Student: The target is bacterial large ribosomal subunit protein uL5, and the binder is a 70-residue minibinder.

Target: MSKLKTYYQETIVPKLKEQFGYTNIHQVPKVTKVVINRGLGEASQNAKALESSLSELAVITGQKPVVTRAKKAIAGFKIRQGMPVGAMVTLRSDKMYAFLERLINLSLPRIRDFRGISPKSFDGRGNYSLGVKEQLIFPEIEYDSIDQIRGFDISIITTANTDEEGRALLKEMGMPFRDK

Starting design: SLEAFKNLIRDIRNAESFEDLQSLSMVFFGKAMTMIEKGFPGITEKELEEAHEEEKKAKLEAEKRLRAQQ

Modelled complex:
């Protein structure tokens, strides 16, 4: 049971309710899911890259990932129908909070010369996206076990209606936004 | 949506650091793979191909600008 889930319920919810003047507790934004994805384009089309990606995602998240496959071909990416295009996991509820807690407190601080994450990477509807260059920032990944340095994209989906609300939510959860 | 890709390309072009550029490029690629996996909801194949080419240009321009700021 994640300390972050309890902290959200007991501290963040009242704080955001006051900050934004919500009249109903159901108006307070929350994170609904986190999607961790590794895109594997043409350059990564070998069985080892896919196998490593599935193994790494499982270790990082504690949940079995899925292979994503092209529904239709697209020539500009050199991808045919049915071809693997990545590995993905969607986290909800307790696993989501546990992952966010580890990301914020353990992984992000391990980024080389880390100066904070961009406060601008919202989609206009309060959802946040972050690219991570190296899987090694995750402490669950053993340095000697990797075949190649590969990153992930992480999408944090919220019920916020605006980027300002989404940013306030994630900031209160501990996301280390830089000021500019 | 096509607008989401255009916004990413703009942010890539205006990236303030190599770290930001790399993060944005990775997000772009991930979203592109998601569109391909889902069969292009809200964007056409041609639009995604054009966005990919624009992202490559924006990334190269941003890399040159950031390198020159050294």
């Amino acid at each position: 049971m994640s300390k972050l889930k309890t902290y959200y319920q007991e501290t963040i919810v009242p704080k955001l309710k006051e900050q934004f003047g919500y009249t109903n507790i159901h108006q307070v934004p929350k994170v609904t899911k986190v999607v961790i994805n590794r895109g594997l384009g043409e350059a990564s089309q070998n069985a080892k890259a896919l196998e490593s990606s599935l193994s790494e995602l499982a270790v990082i998240t504690g949940q079995k990932p899925v292979v994503t496959r092209a529904k239709k071909a697209i020539a500009g990416f050199k991808i045919r129908q049915g071809m693997p295009v990545g590995a993905m996991v969607t986290l909800r509820s307790d696993k989501m909070y546990a992952f966010l807690e580890r990301l914020i407190n353990l992984s992000l601080p391990r980024i080389r010369d880390f100066r904070g994450i961009s406060p601008k990477s919202f989609d206009g509807r309060g959802n946040y996206s972050l690219g991570v260059k190296e899987q090694l920032i995750f402490p669950e990944i053993e340095y000697d076990s990797i075949d190649q340095i590969r990153g992930f994209d992480i999408s944090i989906i919220t019920t916020a209606n605006t980027d300002e609300e989404g940013r306030a939510l994630l900031k209160e959860m501990g996301m280390p936004f830089r000021d500019k | 949506s096509l607008e989401a890709f255009k916004n990413l390309i703009r942010d890539i072009r205006n990236a303030e650091s190599f770290e930001d550029l790399q993060s944005l490029s990775m997000v772009f690629f991930g979203k592109a793979m998601t569109m391909i996996e889902k069969g292009f909801p809200g964007i056409t194949e041609k639009e995604l191909e054009e966005a990919h080419e624009e992202e490559k240009k924006a990334k190269l321009e941003a890399e040159k600008r950031l390198r020159a700021q050294q």

How does it sit?

Tutor: All structures and outcomes here are computed predictions, not measurements. The binder's second helix lies across the target's strands, while its Ile36, Phe40 and third helix gather around target Ile74 and Phe77. Binder Glu16 and Asp20 form salt bridges with target Lys120 and Arg178, respectively.

Student: The first step pairs p.Asp20Asn with p.His52Asn. Asp20 has that salt bridge, and His52 rests on target Phe77.

Tutor: The pair is predicted to be very harmful, leaving no reliable binding mode. Losing either the charge or the ring could be responsible.

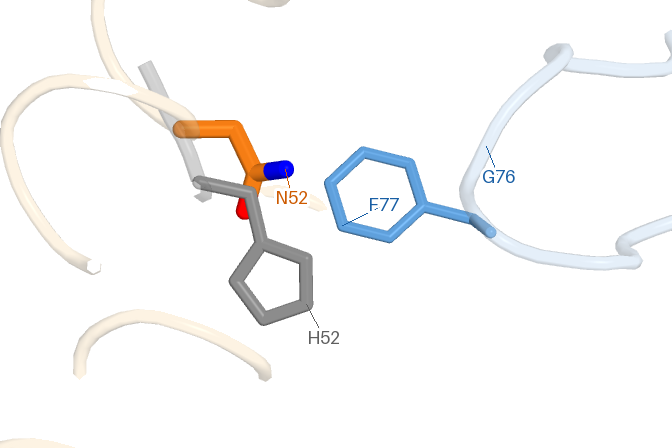
Binder p.His52Asn near target Gly76 and Phe77, with the old side chain gray, the new one orange and target residues blue. Dashes in these pictures mark polar contacts in a single prediction; the text follows the consensus of the predictions, so the two can differ.

Student: What about p.Gln22Tyr, in the second helix, where glutamine lies against target Lys133?

Tutor: The modelled interaction gets stronger, and this becomes the running best. Tyrosine meets the same lysine, perhaps giving its long hydrocarbon stem a broader surface to rest on.

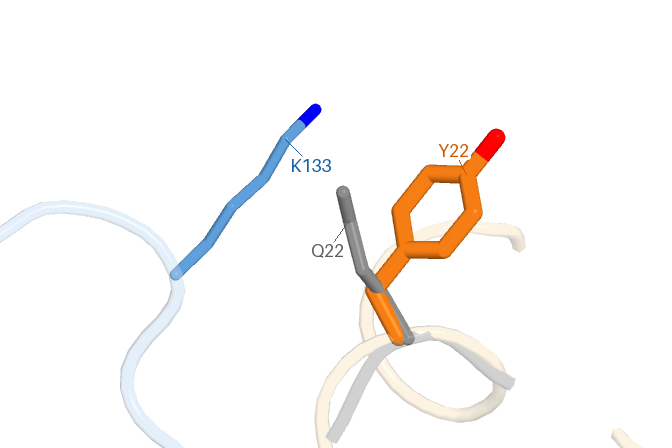
Binder p.Gln22Tyr beside target Lys133.

Student: Loop residue Phe40 contacts target Lys72 and Ile74. What does p.Phe40Asp do?

Tutor: It underperforms badly in silico. Aspartate finds no lasting partner, the binder shifts, and its Leu48 loses target Ile74. A small, charged group probably cannot replace the ring's nonpolar cover, even near a lysine.

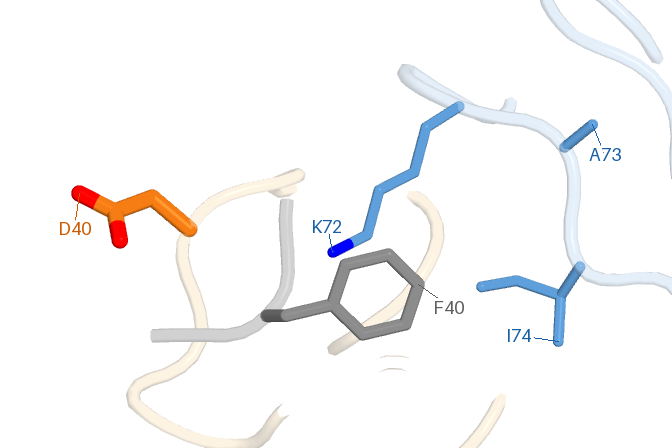
Binder p.Phe40Asp with target Lys72, Ala73 and Ile74.

Student: And p.Ile36Glu with p.Phe40Leu? Besides Phe40, that changes an isoleucine nestled among target Ala70, Ile74, Phe77 and Ile79, with a backbone hydrogen bond to target Lys71.

Tutor: The modelled interaction gets much weaker, with no dependable placement. Burying a charge in that greasy pocket is likely costly, though the smaller side chain at 40 may contribute.

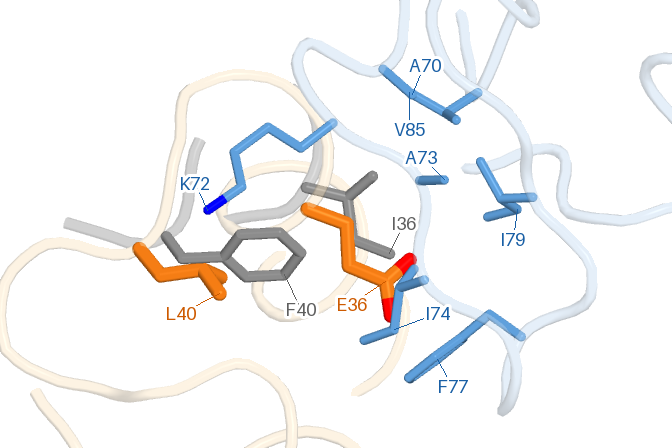
Binder p.Ile36Glu and p.Phe40Leu overlaid on the earlier pose, near target Ala70, Lys72, Ile74, Phe77 and Ile79.

Student: Next are p.Lys38Gln and p.Gly39Arg, where the second helix ends. Both original residues graze target Lys71, and the glycine also brushes target Lys72.

Tutor: Together they are predicted to be very harmful, and the complex becomes uncertain. Such light contacts explain little. The turn may need glycine's flexibility, or arginine may repel the target's lysines.

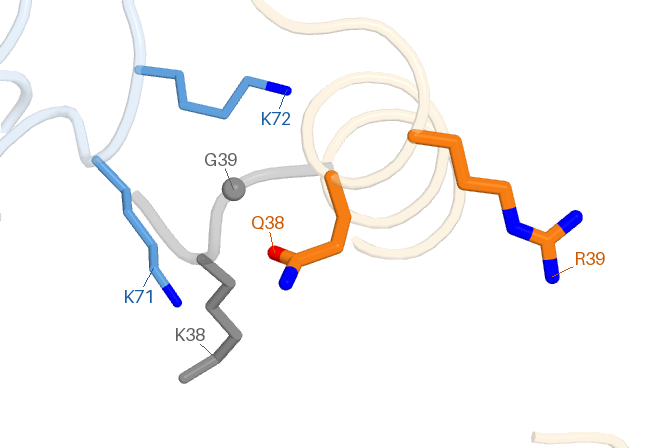
Binder p.Lys38Gln and p.Gly39Arg overlaid on the earlier pose, beside target Lys71 and Lys72.

Student: How about p.Thr34Met with p.Glu37Ala? The threonine skims target Asn37, and the glutamate presses on target Thr68 and Arg69.

Tutor: This outperforms the running best in silico, so both are kept. Met34 settles against target Asn37 and Met88, Ala37 makes only light contacts, and binder Gly30 gains a backbone hydrogen bond to target Asn37. More reach at 34 and less bulk at 37 may seat the helix better, though their shares cannot be separated.

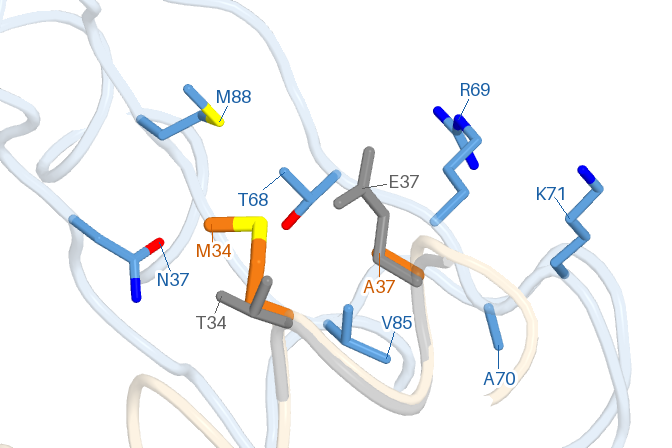
Binder p.Glu37Ala and p.Thr34Met near target Asn37, Thr68, Arg69 and Met88.

Student: Then come p.Ala37Gln and p.Lys38Phe. The alanine lightly touches target Thr68 through Lys71 and Val85, and the lysine grazes target Lys71.

Tutor: Here the modelled interaction gets far weaker. Gln37 leans on target Thr68 and Phe38 hardly engages, while binder Gly30 and Met34 lose their hold on target Asn37. Renewed bulk at 37 may prop the helix away, but Phe38 could share the blame.

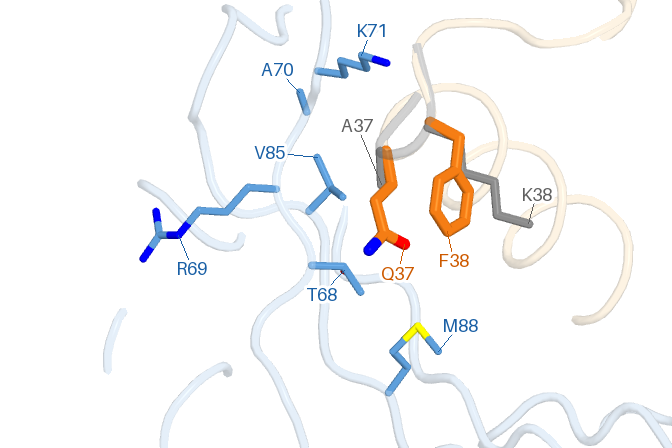
Binder p.Ala37Gln and p.Lys38Phe near target Thr68, Arg69, Lys71 and Val85.

Student: What of p.Glu16Tyr plus p.Met33Trp? Loop residue Glu16 pairs with target Lys120, and Met33 fits against target Gly39, Phe77, Ile79 and Val85.

Tutor: The variant underperforms severely in silico and has no convincing pose. Tryptophan may be too large for the methionine's space, and the charge at 16 is gone too.

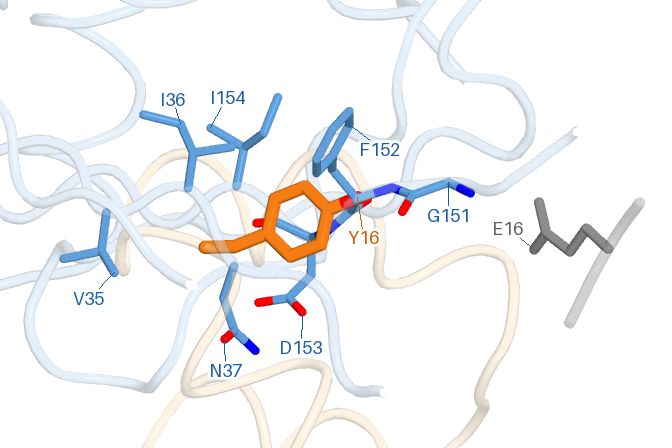
Binder p.Glu16Tyr overlaid on the earlier pose, with target Val35 to Asn37 and Gly151 to Ile154.

Student: And p.Glu16Leu alone, changing that same partner of target Lys120?

Tutor: It is predicted to be very harmful, again without a trustworthy pose. This exposed loop position probably favors an acid, so tryptophan need not explain the previous result.

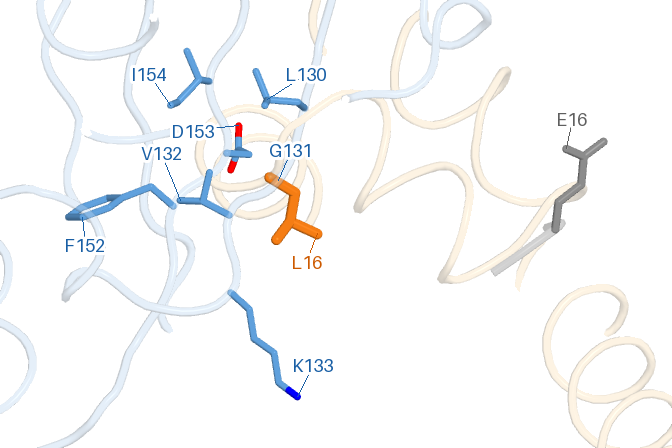
Binder p.Glu16Leu overlaid on the earlier pose, with target Leu130 to Lys133 and Phe152 to Ile154.

Student: Now p.Asn7Arg with p.Met26Ile. Asn7, in the first helix, has no steady partner, while Met26 covers target Gly131 and Gly151 through Asp153.

Tutor: The pair is predicted to be helpful and joins the running best. Arg7 brushes target Phe122, Asp123 and Gly124, and Ile26 sits on target Gly131, Lys133 and Asp153. Binder Glu49 loses its hydrogen bond to target Ala75's backbone. Attraction between Arg7 and target Asp123, or a snugger isoleucine, might account for the gain.

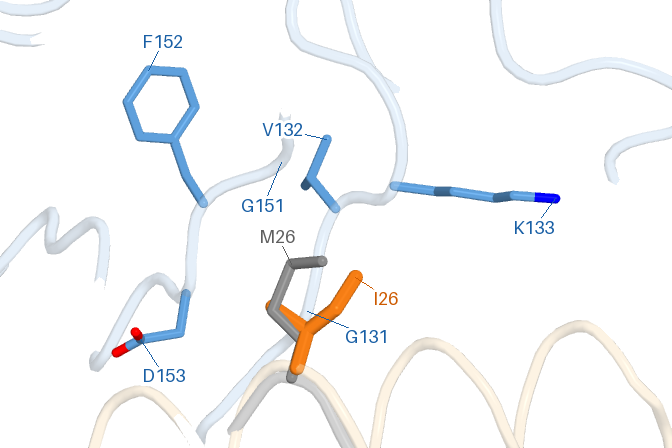
Binder p.Met26Ile among target Gly131, Lys133, Gly151, Phe152 and Asp153.

Student: Asp11, also in the first helix, only just reaches target Lys120. How does p.Asp11Ala fare?

Tutor: It is predicted to be harmless, with no clear gain, and Asp11 stays. Alanine makes no persistent contact, suggesting that the original one matters little.

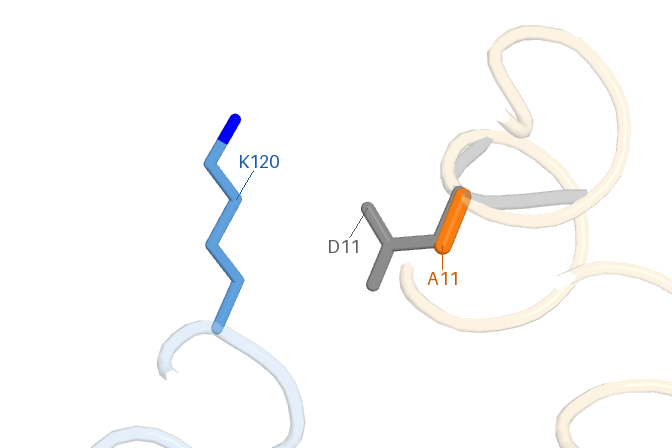
Binder p.Asp11Ala near target Lys120.

Student: What about p.Glu16Met with p.Tyr22Ser? By now Glu16 only grazes target Lys120, and Tyr22 only grazes target Lys133.

Tutor: The modelled interaction gets much weaker, and no credible arrangement emerges. Those faint contacts don't explain it, although both substitutions remove features that earlier steps favor.

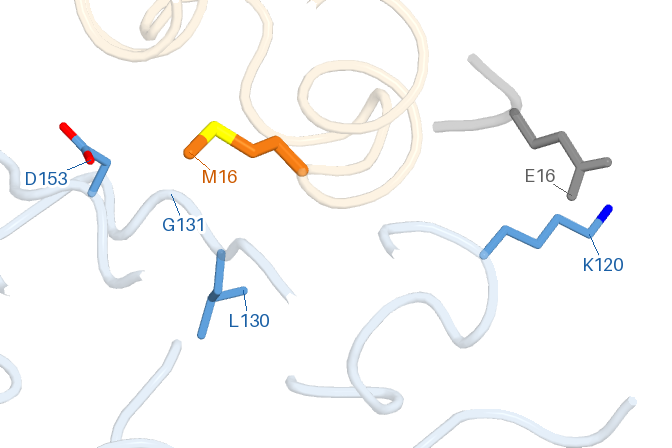
Binder p.Glu16Met overlaid on the earlier pose, with target Lys120, Leu130, Gly131 and Asp153.

Student: Take p.Glu16Gln with p.Asp20Tyr, replacing the acid near target Lys120 and the one bridging to target Arg178.

Tutor: That underperforms in silico. Gln16 has no stable contact, while Tyr20 rests on target Ser118 and hydrogen-bonds to it. Binder Glu19 and Ile26 pick up target Ile111 and Phe152, respectively. These additions apparently cannot repay losing two negative charges beside basic target residues.

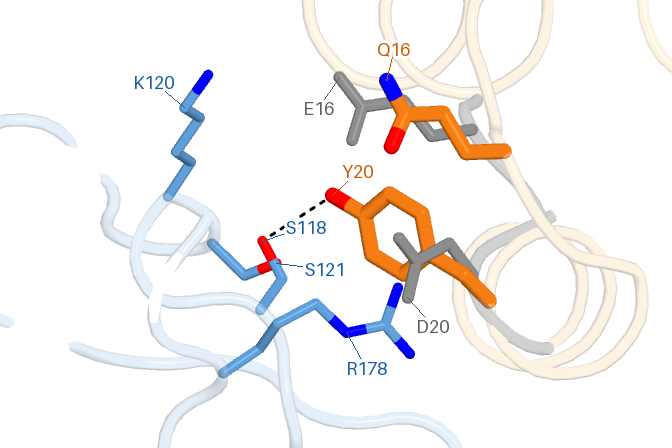
Binder p.Asp20Tyr and p.Glu16Gln with target Ser118, Lys120, Ser121 and Arg178.

Student: In the second helix, Lys31 hydrogen-bonds to target Ser129. What happens with p.Lys31His?

Tutor: The modelled interaction stays about the same, and Lys31 is retained. Histidine bonds to target Ser155 instead, and binder Ala37 settles onto target Thr68. One hydrogen bond seems to stand in for another.

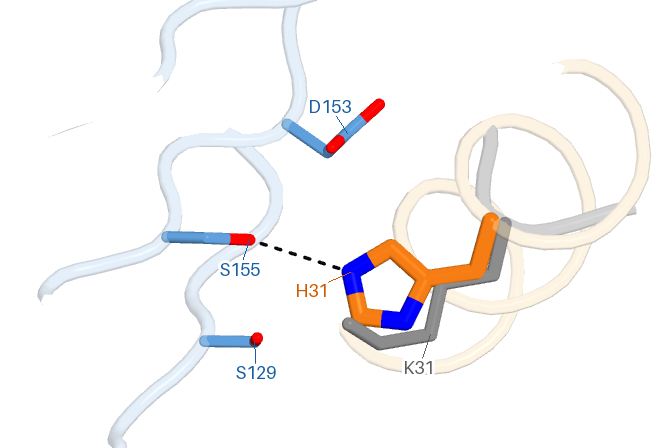
Binder p.Lys31His with target Ser129, Asp153 and Ser155.

Student: And p.Ala32Pro with p.Ile36Phe? Ala32 lies on target Phe77, and Ile36 fills the pocket beside it.

Tutor: This step is predicted to be very harmful, leaving the pose unresolved. Proline may disrupt the helix, and phenylalanine may overfill the pocket.

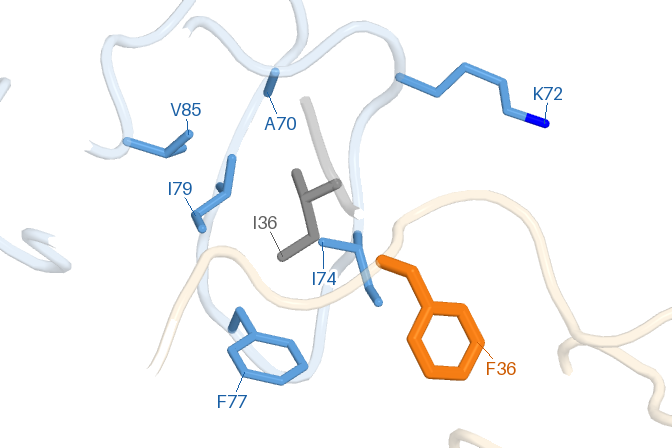
Binder p.Ile36Phe overlaid on the earlier pose, among target Ala70, Ile74, Phe77 and Ile79.

Student: Which design is best overall?

Tutor: The one carrying p.Asn7Arg, p.Gln22Tyr, p.Met26Ile, p.Thr34Met and p.Glu37Ala. It far outperforms the start in silico, and its interface is predicted with confidence.

Final design: SLEAFKRLIRDIRNAESFEDLYSLSIVFFGKAMMMIAKGFPGITEKELEEAHEEEKKAKLEAEKRLRAQQ

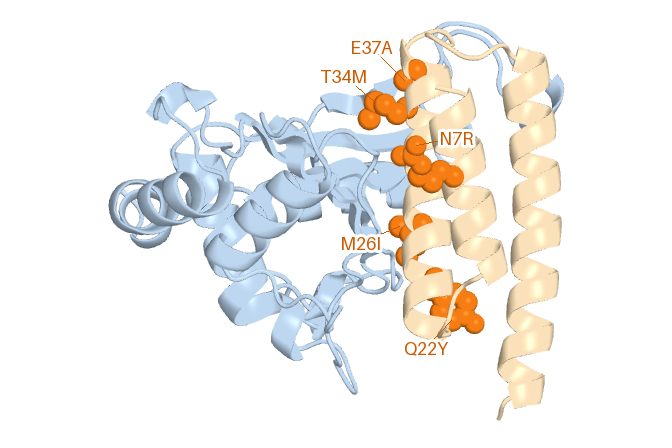
The final complex, with the target pale blue, the binder pale orange and side chains that differ from the start as orange spheres.

Student: So what does this target want from a binder?

Tutor: The predictions favor nonpolar cover around target Ile74 and Phe77, supplied by binder Ala32, Met33, Ile36, Phe40 and Leu48, with His52 alongside. Binder Ile26, Val27 and Phe29 extend that surface, while Ser23, Gly30, Lys31 and Glu49 add hydrogen bonds. They also favor acids at binder positions 16 and 20, an aromatic ring at 22, methionine at 34 paired with a small residue at 37, and Arg7 paired with Ile26. Positions 11 and 31 show some tolerance.

The clearest things to avoid are an acid at 40 and a nonpolar replacement for Glu16. From paired substitutions, and so less certainly, the predictions also disfavor charge at 36, extra bulk at 33, 36 or 37, proline at 32, and changing the turn at 38 and 39.